# Substitutions in an antibody Fv against a bacterial KTSC domain-containing protein

The starting design is a 229-residue antibody Fv that sits across strands and loops of its target, a bacterial KTSC domain-containing protein. Every structure and outcome here is a computer prediction, not a laboratory measurement.

Target sequence: MIEWTDIGGSERIVAEAYDAEAETIYVRFPNGVEYWYAACPPHVWEAFTAQGQSRGKYIADHLNHKPRGRHGG

Starting design: VH: QVQLVQSGAEVKKPGASVKVSCKASGYTFTDYFINWVRQAPGQGLEWMGDIDLENGFIQYDKKFQGRVTMTRDTSISTAYMELSRLRSDDTAVYYCARRIAPRPEDGGMDVWGQGTTVTVSS VL: DIQMTQSPSFLSASVGDRVTITCRASQGVLKYFAWYQQKPEKAPKRLIYAISKLQSGVPSRFSGSGSGTEFTLTISSLQPEDFATYYCQQYVEDPKTFGQGTKLEIK

In silico complex, binder last:
């Protein structure tokens, strides 16, 4: 079960979630597309969600080269 | 049957561009990513990048960034790879290969096109 | 980039032999690891993904194992159609990278 957290005011993503057992970050973009990023241990999730962290910059710098795909397919 | 059919062989001069097509049939095109992989004569496999066929999101290998462009036309279930400023060491067979989008562990390439030979004559 | 190194690069064997090919990654790849078979003038064919999961339609004489940085492909009883070049691949991070290949020939 994926528990989504809404991110108000963000231009880059509108929601995020984490599955610690699968070590997978989920994001929802404003256009409704949902991506998963695998190979994300808890410390990656903690950095991604840290206070002051830009989600868009973190995705570009750290997540886009990890295993990734569309969620909900 | 599930199939990826690529465009025919190309012979190019240095400095030219080549655009290879990859037409999918037998499955829902947009459920997948397309990877582009090349193989120089007698050599191993080299990943060039991939594209999410539903939304057009792309990752390129840094080695090819600035020379490669990957696109798709969902209305005809076709992906494209264009490589510009060709040089003799771009001579290779170019493959398209699909990857299922929703399963992280199934991230290899399960179906490949037949390959397109591109020869860059010096 | 993650470097993938196969051994041996070349292997000569007879029909009926048990064959093992190894692949080492320069860093851990978790379960994001595959094996491919390529015959001359043909596209590669995926044999195994997620270390040990057999692609649909691949004979059960093929198996994969390993963890961390070291992985093996085993063919339990070699058949005439198995003479080909074999490639390992990591897909834990981009750029996705392949081993240099292992050419398996008839002895």
């Amino acid at each position: 079960m994926i528990e989504w957290t809404d991110i108000g005011g963000s231009e880059r993503i509108v929601a995020e979630a984490y599955d610690a057992e699968a070590e997978t970050i989920y994001v929802r973009f404003p256009n409704g597309v949902e991506y998963w990023y695998a190979a994300c241990p808890p410390h990656v999730w903690e950095a991604f969600t840290a206070q002051g962290q830009s989600r868009g910059k973190y995705i570009a710098d750290h997540l886009n080269h990890k295993p990734r795909g569309r969620h909900g397919g | 049957q599930v199939q990826l059919v690529q465009s025919g062989a190309e012979v190019k001069k240095p400095g030219a561009s080549v655009k290879v097509s990859c037409k999918a049939s037998g499955y829902t095109f947009t459920d997948y990513f397309i990877n582009w992989v090349r193989q120089a004569p007698g050599q191993g496999l080299e990943w060039m990048g991939d594209i999410d066929l539903e939304n057009g999101f792309i990752q390129y290998d840094k080695k090819f960034q600035g020379r490669v462009t990957m696109t798709r036309d969902t209305s005809i279930s076709t992906a494209y790879m264009e490589l510009s400023r060709l040089r003799s060491d771009d001579t290779a067979v170019y493959y398209c290969a699909r990857r299922i989008a929703p399963r992280p562990e199934d991230g290899g390439m399960d179906v490949w096109g037949q390959g397109t030979t591109v020869t860059v004559s010096s | 980039d993650i470097q993938m190194t196969q051994s041996p690069s070349f292997l000569s064997a007879s029909v009926g032999d048990r064959v093992t090919i190894t692949c080492r990654a320069s860093q851990g790849v978790l379960k994001y690891f595959a094996w491919y078979q390529q015959k001359p003038e043909k596209a590669p064919k995926r044999l195994i993904y997620a270390i040990s999961k057999l692609q649909s339609g691949v004979p059960s004489r093929f198996s994969g194992s390993g963890s961390g940085t070291e992985f093996t492909l085993t063919i339990s009883s070699l058949q005439p159609e198995d003479f080909a070049t074999y490639y390992c691949q990591q897909y834990v991070e981009d750029p996705k990278t392949f081993g240099q290949g292992t050419k398996l020939e008839i002895k």

Binder residues carry the prefix VH or VL, and all others belong to the target. Numbering is sequential along each chain.

VH D50 forms a salt bridge with target R68, while VH D52 and VH E54 pair with R70. VH F33 and VH F57 rest against G69 and Y35, respectively, and the backbone of VH A101 hydrogen-bonds to W36. On the light-chain side, VL L30 meets A39, VL Y32 covers A38, A39 and P67, and VL D94 shares a backbone hydrogen bond with H65.

Each variant is made from the best design so far and compared with it.

## 1. VH R99Q

VH R99, in CDR-H3, hydrogen-bonds to the backbone of R68, which brings two positive charges close together. What verdict would you give glutamine here?

Prediction: Unfavourable; computed binding goes down, and the starting design stays. The variant cannot be placed reliably on the target, so its contacts are unknown. The arginine's hydrogen bond may be worth more than the repulsion costs.

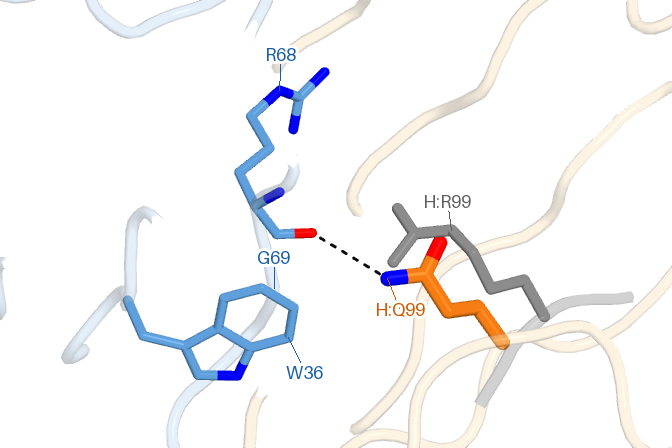
VH R99Q, with the old side chain in grey, the new one in orange and target W36, R68 and G69 in blue. These views use one predicted model apiece and draw its polar contacts as dashes; a bond that most other predictions lack is treated as absent in the text.

## 2. VH P102S

VH P102, in CDR-H3, only grazes W36, R70 and G73. Does the serine variant show enhanced affinity over the starting design?

Prediction: Yes, modelled affinity is enhanced, and VH P102S is carried forward. Serine just brushes W36 and R70, so direct contacts do not explain the gain. Proline restricts the backbone, and removing it may let the loop settle more comfortably.

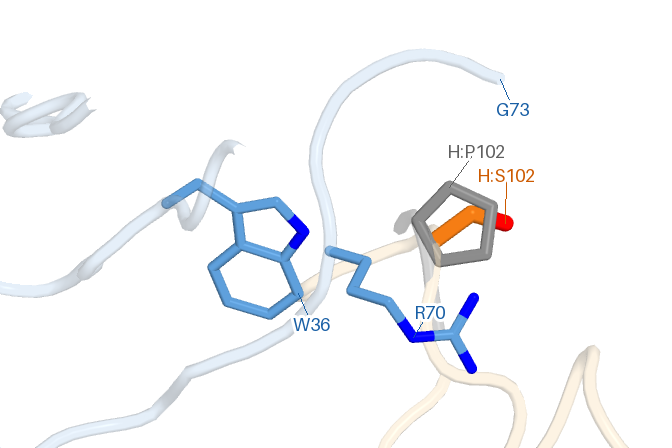
VH P102S with target W36, R70 and G73.

## 3. VH D52E

VH D52, in CDR-H2, hydrogen-bonds to Y35 and lies against R70, forming a salt bridge. Is binding worse or better with the longer glutamate?

Prediction: Far worse, and the aspartate stays. Glutamate keeps the hydrogen bond and leans on Y35, but its salt bridge moves to R68. VH T30 loses its backbone hydrogen bond to R70, and packing is lost between VH F57 and Y35 and between VH Q59 and N64, although VL Y32 gains contact with A39. One extra methylene appears to disturb a closely fitted network.

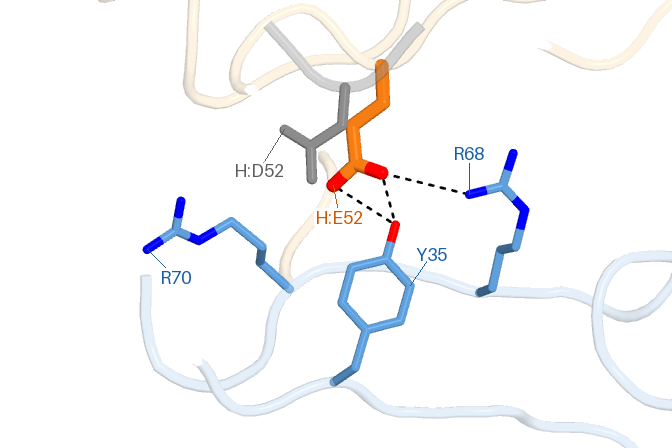
VH D52E with target Y35, R68 and R70.

## 4. VH S102N

VH S102 lies at the fringe of W36 and R70. Does a variant with asparagine at this CDR-H3 position gain or lose affinity?

Prediction: Neither; expected affinity is about the same, and serine stays. Asparagine makes the same faint contacts. This suggests that the earlier gain comes from removing proline and owes little to serine's hydroxyl.

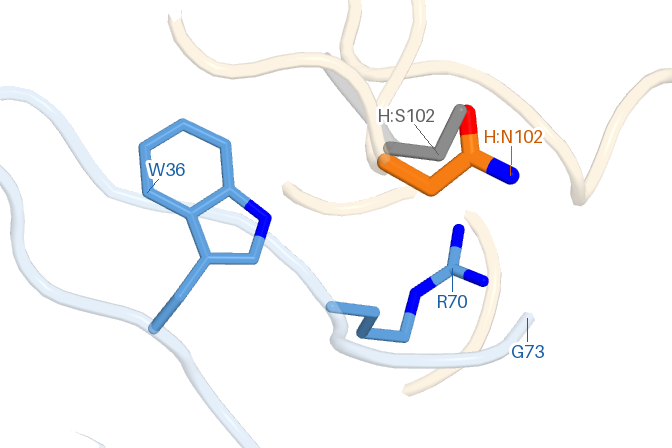
VH S102N with target W36, R70 and G73.

## 5. VH F33D

VH F33, in CDR-H1, rests on G69. Is aspartate a neutral change as far as binding goes?

Prediction: No, it is strongly detrimental, and phenylalanine stays. The modelled complex is too uncertain to show new contacts. Glycine lets a flat ring approach the backbone closely, and a short, charged side chain probably cannot replace that packing.

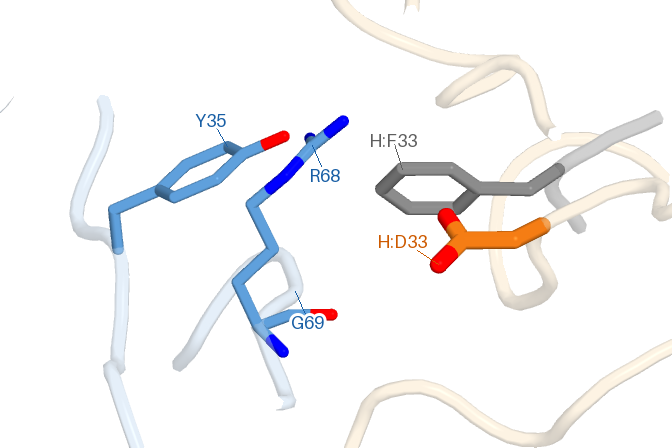
VH F33D with target Y35, R68 and G69.

## 6. VL Y32K

In the best design so far, VL Y32 of CDR-L1 lies against A38 and P67. Which label fits lysine here: beneficial, detrimental or neutral?

Prediction: Detrimental, so tyrosine stays. Lysine only skims A38, A39 and P67, and VH Q59 loses its packing against N64 and R68. This small nonpolar patch probably suits a ring better than a flexible, charged chain.

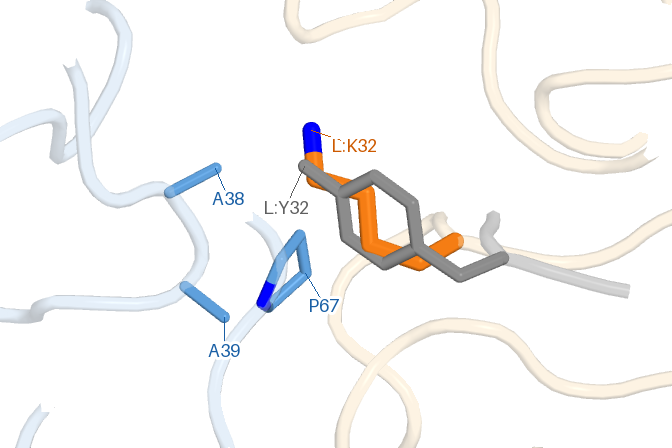
VL Y32K with target A38, A39 and P67.

## 7. VH R99Q with VH S102 in place

With serine now in CDR-H3, VH R99 still hydrogen-bonds to the R68 backbone, close to that residue's positive charge. What verdict would you give glutamine in this setting?

Prediction: Unfavourable; computed binding falls sharply, and arginine stays. Glutamine hardly reaches R68, and the backbone hydrogen bond from VH A101 to W36 disappears, although VH P104 gains packing against A38. The arginine likely helps hold the loop against the target, which would fit its replacement faring poorly in both backgrounds.

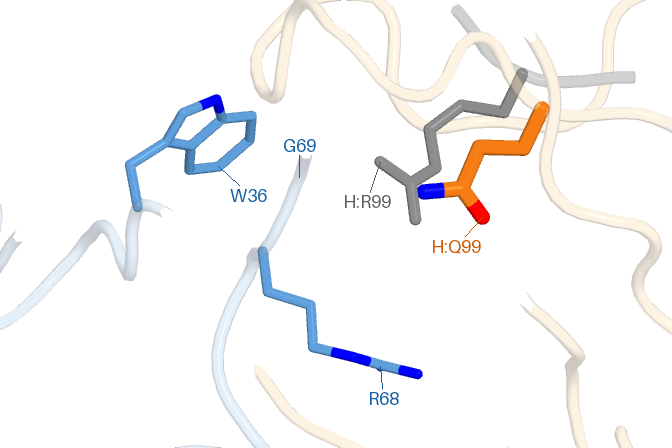
VH R99Q with target W36, R68 and G69.

## 8. VH R103K

VH R103, in CDR-H3, has only a glancing contact with W36. Does the lysine variant show enhanced affinity over the best design so far?

Prediction: No, modelled affinity is comparable, and the substitution is not kept. Lysine preserves both the positive charge and the marginal contact, so arginine's guanidinium group seems to have no special role here.

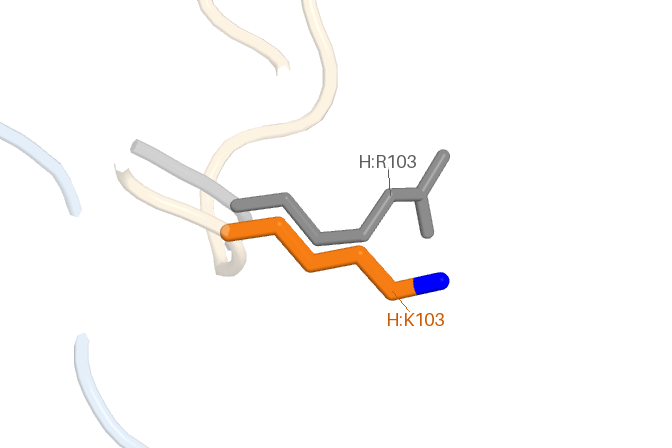
VH R103K, with no target residue close enough to be drawn.

## 9. VH Y32Q

VH Y32, in CDR-H1, just brushes R70. Is binding worse or better with glutamine?

Prediction: Worse, and tyrosine stays. Glutamine brushes R70 too, and VH F57 even gains packing against F29, so the contacts do not explain the loss. The ring may help support the shape of CDR-H1.

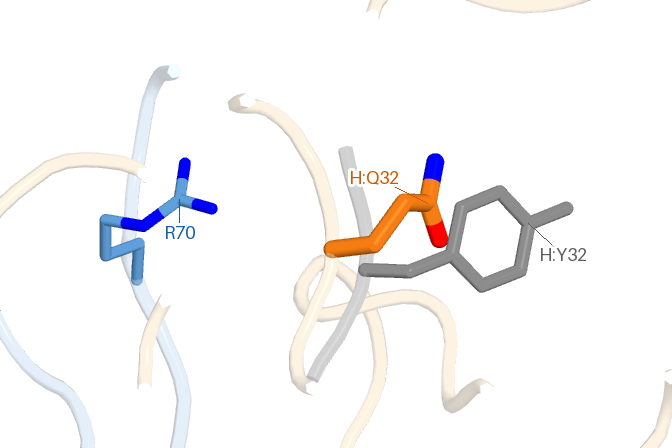
VH Y32Q with target R70.

## 10. VH I58Q

VH I58, in CDR-H2, makes minimal contact with R68. Does the glutamine variant gain or lose affinity?

Prediction: Neither; expected affinity is essentially unchanged, and isoleucine stays. Glutamine is just as peripheral to R68. Since nonpolar and polar side chains fare alike, this one probably contributes little to the interface.

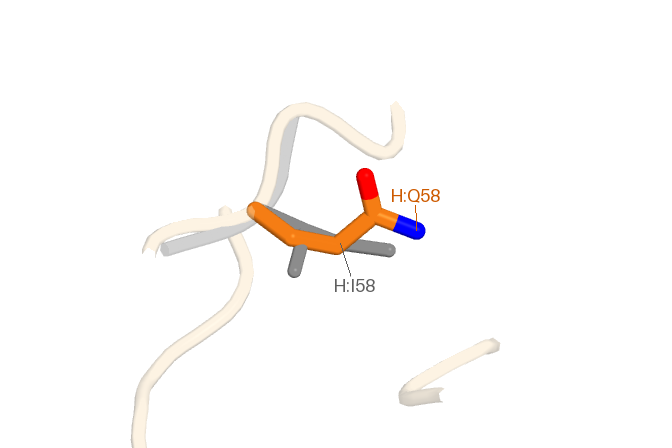
VH I58Q, with no target residue near enough to be shown.

## 11. VH Q59D

VH Q59, in CDR-H2, hydrogen-bonds to the backbone of N64 and lies against N64 and R68. Is aspartate a neutral change for binding?

Prediction: Yes, about neutral, and glutamine stays. Aspartate gives up those contacts and forms a hydrogen bond to H65. The new polar interaction may roughly make up for the old ones.

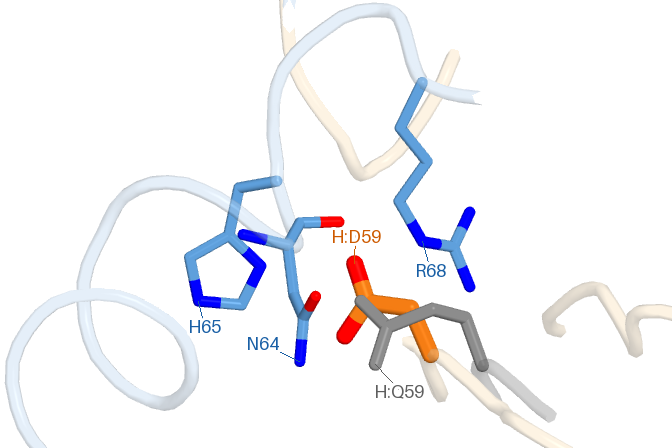
VH Q59D with target N64, H65 and R68.

## 12. VL Y32N

The ring of VL Y32 covers A38 and P67 from CDR-L1. Would you label asparagine here beneficial, detrimental or neutral?

Prediction: Strongly detrimental, and tyrosine stays. Asparagine retains only a slight touch on P67. It is probably too short and polar to cover the patch, and lysine's longer hydrocarbon stem may explain why that variant suffers less.

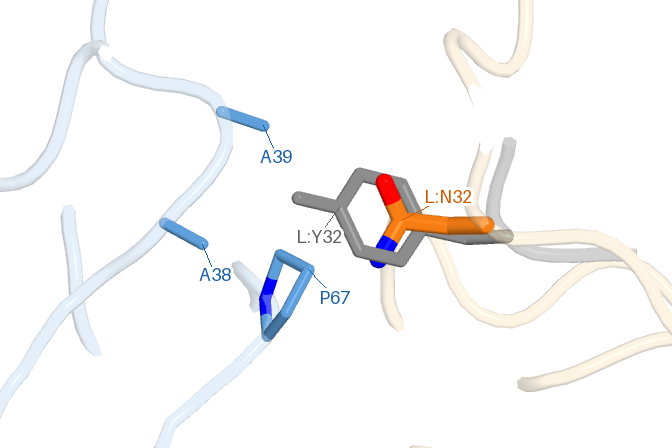
VL Y32N with target A38, A39 and P67.

## 13. VH R103D

VH R103 only grazes W36, and aspartate reverses the charge at this CDR-H3 position. What verdict would you give the substitution?

Prediction: Favourable; computed binding goes up, and VH R103D joins VH P102S in the best design so far. Aspartate also only grazes W36, so no new contact accounts for the gain. Longer-range electrostatics is a plausible cause: the target site includes K66, R68 and R70, and keeping the positive charge with lysine makes little difference.

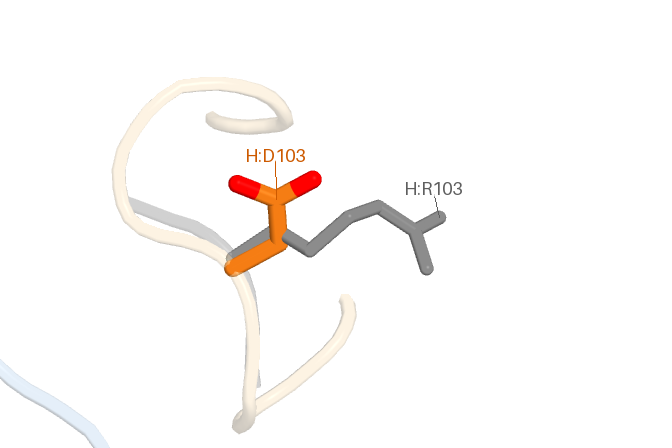
VH R103D, with no target residue close enough to be drawn.

## 14. VL Y32W

VL Y32 rests on A38 and P67, and tryptophan puts a larger aromatic group in its place. Does this variant show enhanced affinity over the best design so far?

Prediction: No, modelled affinity is diminished, and tyrosine stays. Tryptophan covers A38, A39 and P67, but VL L30 loses its own packing against A39. The bulkier ring may crowd out its neighbour. Together with lysine and asparagine, this suggests that the patch suits a ring of tyrosine's size.

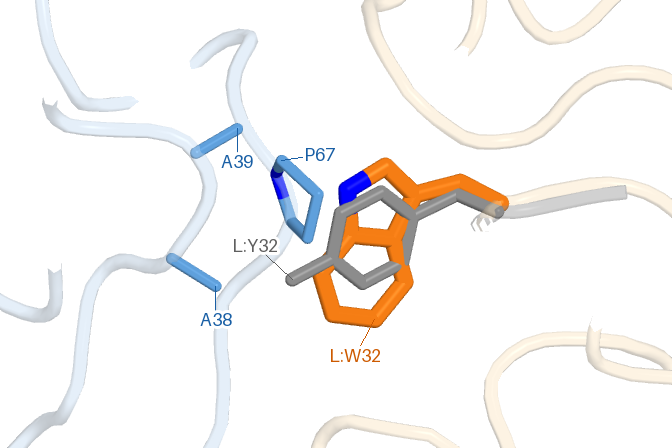
VL Y32W with target A38, A39 and P67.

## 15. VH N55A

VH N55, in CDR-H2, lightly touches V33, Y35 and R70. Is binding worse or better with alanine?

Prediction: Better, and VH N55A is carried forward. Alanine keeps only faint contacts with V33 and R70, which leaves the gain unexplained. It may help to remove an amide that sits near nonpolar surface without hydrogen-bonding to the target.

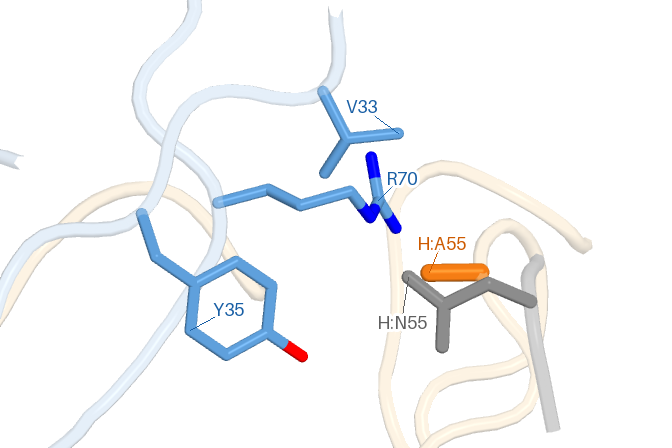
VH N55A with target V33, Y35 and R70.

## The best design overall

The best design combines VH N55A, VH P102S and VH R103D. It is predicted to bind far better than the starting design, and its interface is modelled with confidence.

Final design: VH: QVQLVQSGAEVKKPGASVKVSCKASGYTFTDYFINWVRQAPGQGLEWMGDIDLEAGFIQYDKKFQGRVTMTRDTSISTAYMELSRLRSDDTAVYYCARRIASDPEDGGMDVWGQGTTVTVSS VL: DIQMTQSPSFLSASVGDRVTITCRASQGVLKYFAWYQQKPEKAPKRLIYAISKLQSGVPSRFSGSGSGTEFTLTISSLQPEDFATYYCQQYVEDPKTFGQGTKLEIK

Compared with the start, VH A101 adds packing and a backbone-to-backbone hydrogen bond with R70, VH F33 also meets Y35, and VH F57 also meets F29. VH E54 still lies against R70 but no longer forms a salt bridge. None of these shifts can be assigned to a single substitution.

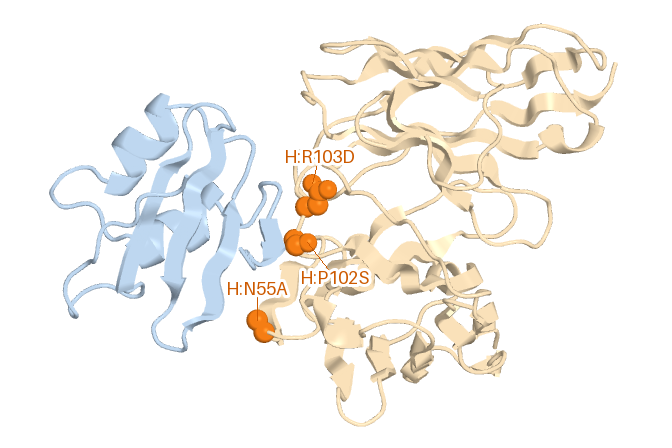
The final complex, with the target in pale blue, the binder in pale orange and the side chains that differ from the start as orange spheres.

## What this target wants from a binder

Around target Y35 and the strand from R68 to R70, the predictions favour a short acid at VH 52, an aromatic ring at VH 33 and arginine at VH 99, despite the like charge nearby. Over A38 and P67, they favour tyrosine at VL 32. VH D50, VH F57 and VL L30 also carry modelled contacts, though no variant tests them.

The predicted gains lie at the edge of the interface: alanine at VH 55, serine or asparagine in place of proline at VH 102, and aspartate in place of a positive residue at VH 103. VH 58 tolerates glutamine, and VH 59 tolerates aspartate.

The predictions argue against lengthening the acid at VH 52, putting glutamine at VH 99, enlarging the ring at VL 32, or trading the rings at VH 32, VH 33 and VL 32 for polar or charged side chains.